Mutations in a minibinder designed against a DUF4403 family protein

The starting design is an 81-residue minibinder whose first helix lies along a largely hydrophobic surface of the target, a DUF4403 family protein from Antarcticibacterium (possibly a single domain of it). A loop and a second helix add salt bridges to target lysines and an arginine. All structures and binding effects here are computed, and however plausible, none has been measured.

Target sequence: MENWVHDNIDINLPVKIGFDVLENVLRERMVGETFQVEKENGDVTKYAEVLNVRLGSSMEEGYDLSVELTFNSLMTLYKNKTAGILFHAAIDFNEVDQNLEVGDFKIKGTSNNWLMNKTIETVANKIIYGKLKKNMKVDFRPHLEPQLTKLNEKLATSMQAGDGVYLSGEMEEVHIREFRTGREAIYLVLKIRGATGVEIKEINL

Starting design: MDEEEEEEEEEEDDDDDDDDEDELAKVLVKIFNRAFFILFFIPRLRLIRLFFALFGFDGDPDAEEELEELEEEFEELLANI

Predicted complex (target, then binder):
């Protein structure tokens, strides 16, 4: 039998996701959307239409991200008025649990109508704060671990990783090592560790 | 007597104000849930694609099919928010 040796590989890949990239996706998926609520009698009533979304770093001390939403209100009290909301979020990442959550947030109204702003702020920061915060969690583990399992199934019998390039071995760990927000982007480090070897069987140009 | 001197009388009384606040609360929950889902779930899909690219799965028909299935699942989840 041939003696093929796999040796340690420890990839710590920095990943940058620009706020402009994320903002474009937010805008694409939300602008023009009409948000509606189903009443107890089954009727559906439209309450808001999103006009714009912006994403950036937060200028509020203690917070990391800001999301600015502008929408046209269809609610009876503020019908056909433009409302603005500035959402500030403090992001907590737990490497051990591989989860990210909003640890705290604050919402400010940004419209010209001070009463509308006050109403939005009261509802968001006092009435629904706990409900919103409960839903603002992401667990990365269920999405990364199955990919590791699939990779190892292929590595066990040597997999083609490119034209004429074959990879074998066993990967032991995949997770996010670091997550932080900067002024222009989210930065994270993807860590992949294990043992691997490469065989080049053909070189094509 | 008195008038609503200010507009910041908090819940001075009854149903109409409570109904409006309840509607606003439901709308805000939906808007922010959707924004949060988009903001953090899409990067998860991109990390999976990056993982496949690192190991040379780009152009592998089986790997591309798996990525397509994941993207379809994401679009289905998004449509239900």

Each candidate is made from, and compared with, the working design, the best one so far. Mutations are always in the binder.

1. Arginine 44 to valine, in the first helix, scores above the starting design. The arginine packs against target Val138, Phe140 and His143 and forms hydrogen bonds with His143 and the Asp139 backbone. Valine keeps only the packing on Phe140 and His143, which suggests that a compact nonpolar group suits this spot better than a long charged one, even without those bonds. Val44 is carried forward.

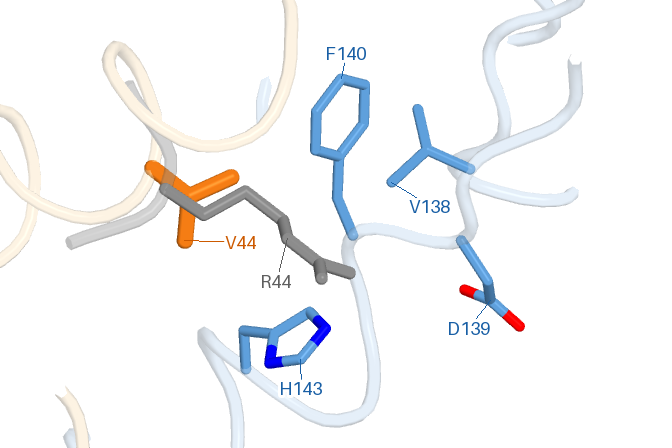
Arginine 44 to valine beside target Val138, Asp139, Phe140 and His143, with the old side chain gray, the new one orange and target residues blue. In every panel, a dashed line is a polar contact in that particular model; a bond that most other predictions lack is treated as absent in the text.

2. Glutamate 21 to alanine, phenylalanine 55 to serine and glutamate 66 to aspartate together rank far lower than the working design. Position 21 only grazes target Val123 either way, and Asp66 preserves the salt bridge to target Lys150. Ser55 still touches target Leu151 but loses Ile192. A small polar group replacing a ring in a hydrophobic patch is the likeliest cause, although it is not tested alone.

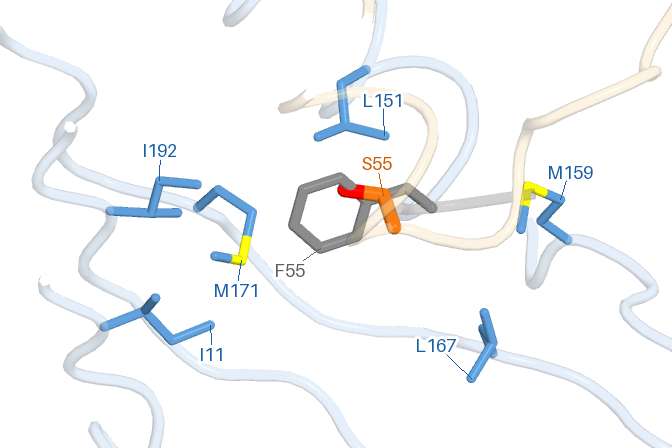
Phenylalanine 55 to serine, with target Leu151, Met159, Leu167 and Ile192.

3. Glutamate 8 to leucine leaves the score about level and is not retained. The position lies in the acidic N-terminal stretch, where neither side chain makes lasting contact with the target.

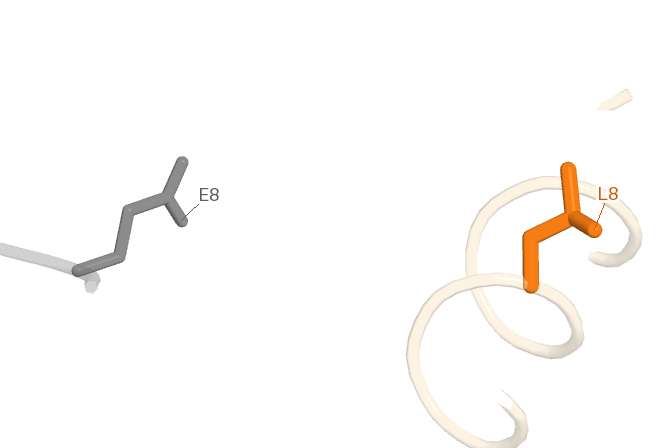
Glutamate 8 to leucine, with the old binder laid onto the new pose and no target residue near enough to draw.

4. Valine 29 to leucine, leucine 47 to phenylalanine and phenylalanine 57 to tryptophan are predicted to be severely damaging in combination. In the working design, Val29 meets target Ile128, Lys131 and Leu132; Leu47 meets target Val15, Ile176 and Leu188; and Phe57 meets target Leu151, Lys154 and Met159. All three replacements are larger, so crowding is plausible, but the candidate cannot be reliably placed on the target and no single mutation can be blamed.

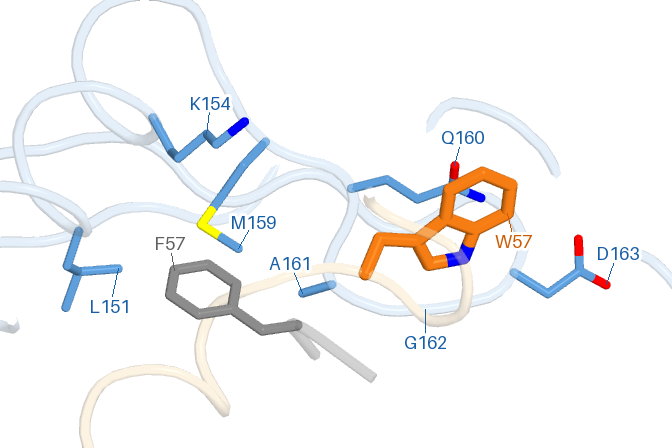
Phenylalanine 57 to tryptophan near target Leu151, Lys154 and Met159, with the variant laid onto the earlier design's pose.

5. With leucine 28 to isoleucine, the binder is more likely to bind, by the model. This first-helix side chain gives up target Val123 and Ala124, keeps Ile128 and reaches Ile85 on a strand. Nearby, binder Phe32 and Phe36 gain target Val67, and binder Lys30 gains a hydrogen bond to the backbone of target Gln36, while a few other contacts lapse. Since the two residues are isomers, the benefit probably comes from shape. Ile28 joins the working design.

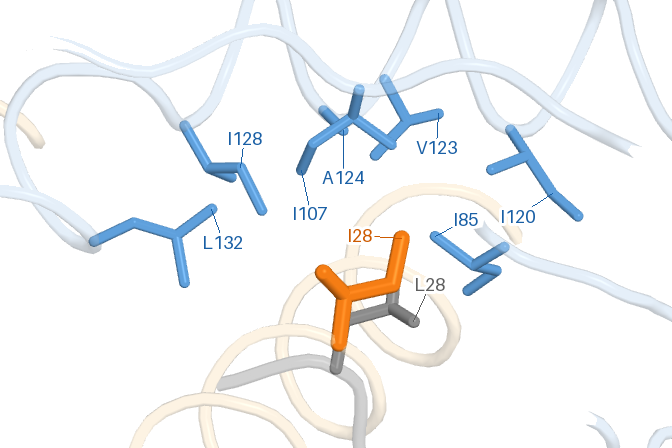
Leucine 28 to isoleucine among target Ile85, Val123, Ala124 and Ile128.

6. The candidate combining glutamate 11 to tryptophan, valine 29 to threonine and valine 44 to threonine is inferior by the score. Position 11 stays clear of the target, but Thr29 loses target Ile128 and Thr44 loses target Phe140. Threonine resembles valine with a hydroxyl in place of one methyl, so added polarity at these nonpolar contacts may be the cost, though the three effects cannot be separated.

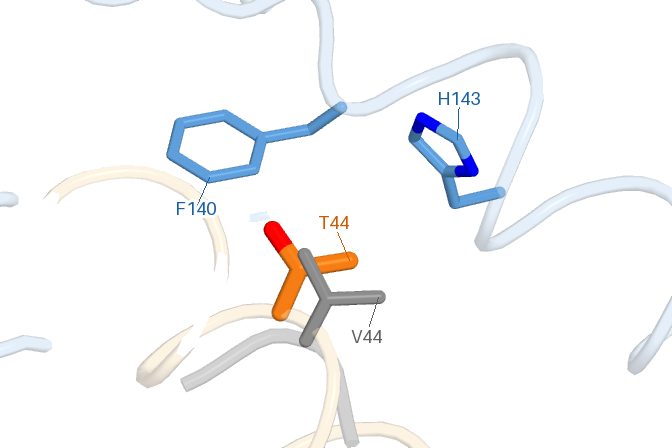
Valine 44 to threonine beside target Phe140 and His143.

7. Valine 29 to alanine scores below the working design. Valine rests against target Ile128 and Leu132, whereas alanine only brushes Leu132. Although alanine generally favors helices, it appears too short to fill this space.

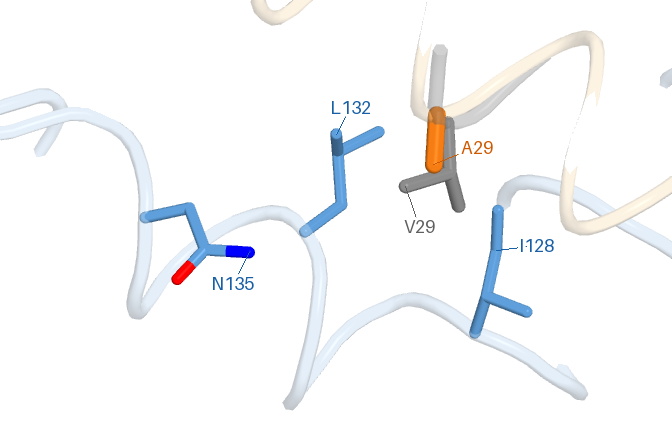
Valine 29 to alanine, with target Ile128, Leu132 and Asn135.

8. Isoleucine 48 to glutamine makes the design less likely to bind, by the model. Isoleucine lies across His143 and Gln147 on a target helix. Glutamine still packs on Gln147 and adds a hydrogen bond to it, but leaves His143. The new bond apparently does not repay the lost nonpolar packing.

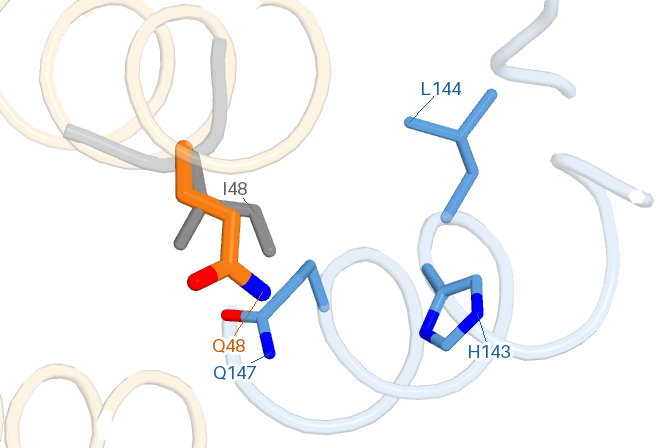
Isoleucine 48 to glutamine beside target His143, Leu144 and Gln147.

9. Glutamate 8 to leucine, proline 43 to isoleucine and glutamate 71 to aspartate together rank higher. Positions 8 and 71 make no sustained target contact, and Leu8 alone was neutral in candidate 3. Ile43 keeps the proline's contact with target Ile17 and adds Phe179, while restoring a backbone NH within the helix. It is the most plausible contributor, though not isolated. In the second helix, binder Glu66 gains a hydrogen bond to target Gln147, and binder Phe74 settles against target Arg29. All three mutations are carried forward.

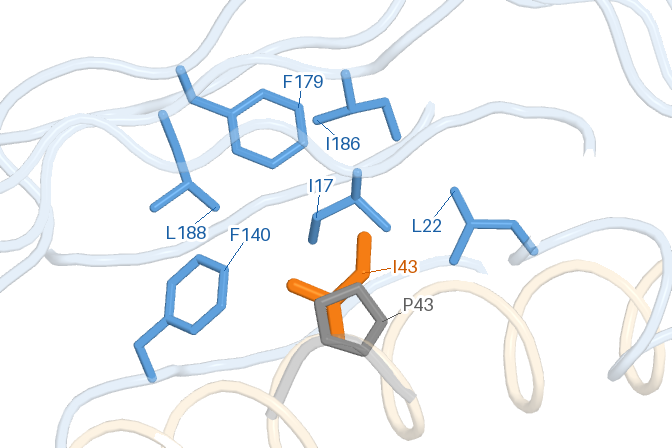
Proline 43 to isoleucine among target Ile17, Leu22, Phe140 and Phe179.

10. Leucine 24 to tyrosine is predicted to be tolerated, with no clear gain. Near the start of the first helix, tyrosine keeps target Ile120 and trades Val123 for Phe71 and Met75. There seems to be room for a ring, with one set of contacts offsetting the other. Leu24 stays.

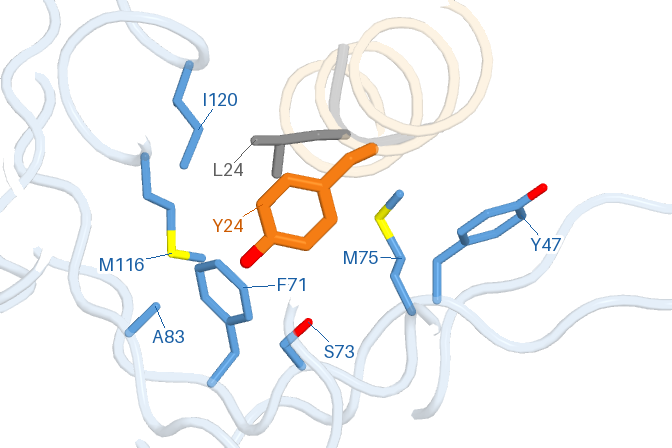
Leucine 24 to tyrosine, with target Phe71, Met75 and Ile120.

11. Phenylalanine 74 to glutamate ranks lower. The second-helix ring packs against target Arg29, and glutamate, despite its complementary charge, forms no stable target contact. Binder Glu66 also loses its hold on target Gln147, suggesting that the ring helps seat this helix.

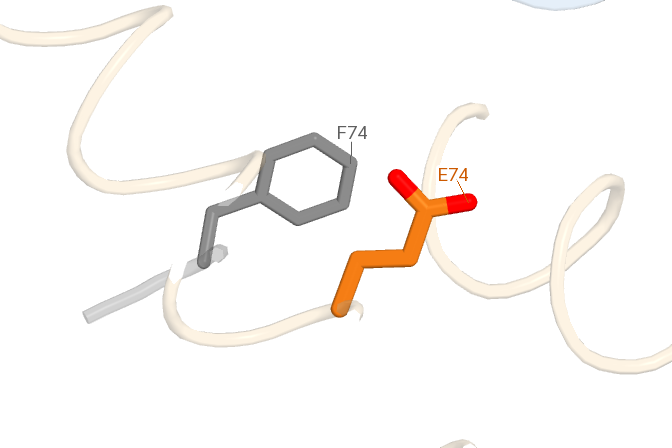
Phenylalanine 74 to glutamate, with the old binder laid onto the new pose and no target residue near enough to draw.

12. Leucine 47 to valine scores about the same and is set aside. Valine retains target Ile176 and Leu188 and exchanges Phe140 for Leu190, while binder Ile43 picks up Phe140. Neighboring side chains may thus compensate for a slightly smaller aliphatic residue.

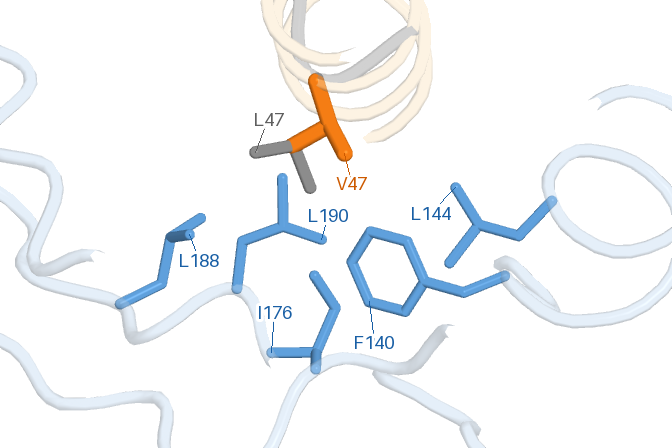
Leucine 47 to valine among target Phe140, Ile176, Leu188 and Leu190.

13. Arginine 34 to tyrosine, phenylalanine 36 to proline and aspartate 60 to alanine together score far below the working design, and the model finds no dependable placement. Before mutation, Arg34 lies on target Phe35, Asp60 pairs with target Lys154, and Phe36 nestles among target Val67, Phe87, Ala89, Val102 and Met136. Proline at 36 is the chief suspect, since it removes that ring and could disrupt the helix, but the other mutations may contribute.

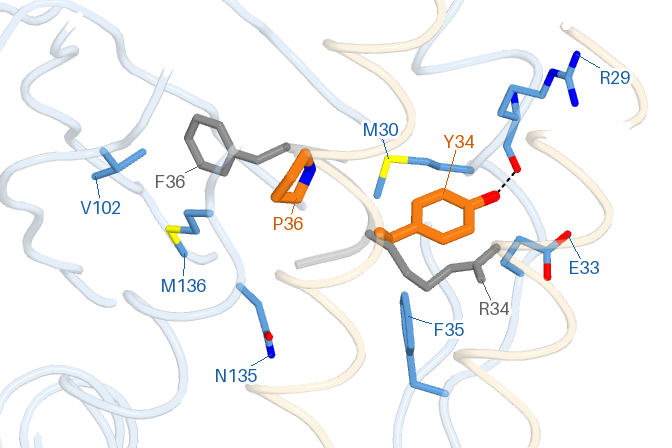
Phenylalanine 36 to proline and arginine 34 to tyrosine, with target Met30, Phe35, Val102 and Met136.

14. Glutamate 21 to tyrosine ranks level with the working design. Glutamate touches target Val123 and forms a salt bridge with Lys126. Tyrosine keeps Val123 and replaces the ion pair with packing on target Leu77 and Thr119, apparently an even exchange. Glu21 is kept.

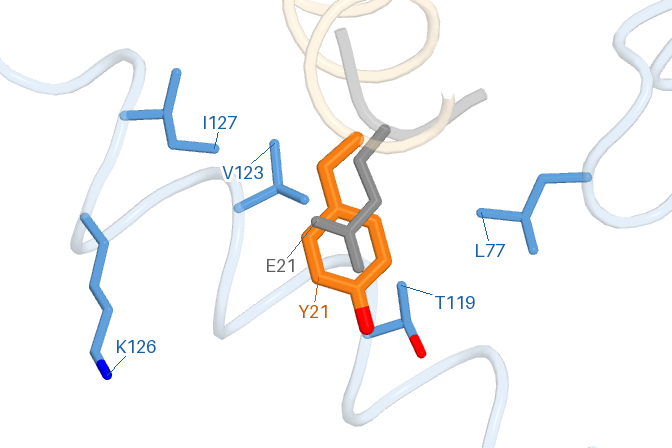
Glutamate 21 to tyrosine, with target Leu77, Thr119, Val123 and Lys126.

15. Glutamate 21 to tyrosine, leucine 24 to tyrosine and valine 27 to alanine are jointly predicted to be tolerated, without advantage. Tyr21 now contacts only target Thr119, Tyr24 lies on target Met75 and Ile120, and Ala27 still reaches target Tyr47 as valine did. This end of the helix appears permissive, and the working design stands.

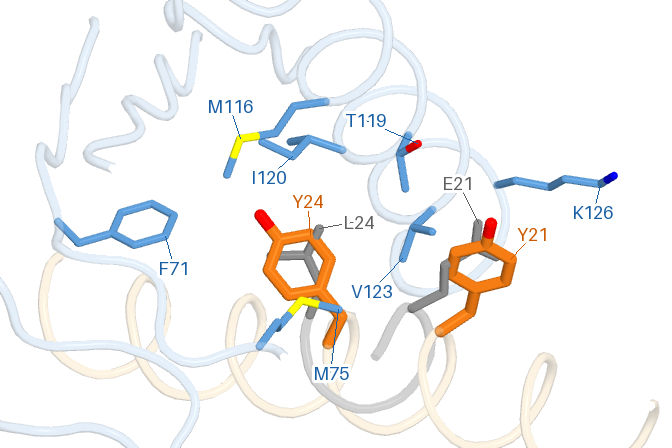
Leucine 24 to tyrosine and glutamate 21 to tyrosine, with target Met75, Thr119, Ile120 and Val123.

The best design overall is candidate 9, which carries Leu8, Ile28, Ile43, Val44 and Asp71. It ranks far higher than the start, and its interface is predicted with confidence.

Final design: MDEEEEELEEEEDDDDDDDDEDELAKVIVKIFNRAFFILFFIIVLRLIRLFFALFGFDGDPDAEEELEELDEEFEELLANI

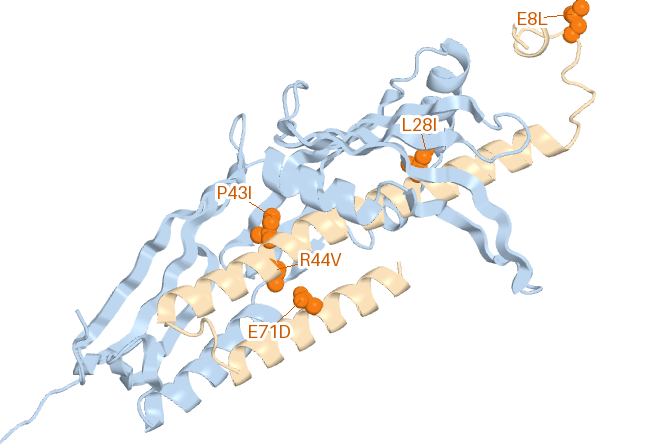
The final complex, with the target pale blue, the binder pale orange and side chains that differ from the start as orange spheres.

The predictions favor a continuous helix presenting closely fitted hydrophobic side chains to this target. Binder Phe32, Phe36 and Phe40 cover the target strands around Val67, Phe87 and Val102, while binder Phe51, Phe55 and Phe57 surround target Leu151, although none of these rings is tested alone. Branched aliphatic residues suit the binder positions alongside: isoleucine at 28 and 48 and probably 43, valine at 29 and 44, and leucine or valine at 47. Binder Phe74 is preferred to an acid against target Arg29, and binder Asp60, Asp62, Glu66 and Glu75 supply salt bridges to target Lys154, Lys150 and Arg29. Binder positions 8, 21 and 24, and apparently 27, allow some variation. The predictions argue against trading nonpolar packing for hydrogen bonds or charge at binder positions 44, 48 and 74, and against shrinking Val29. Less certainly, they disfavor serine at 55, proline within the first helix, and enlarging several packed side chains at once.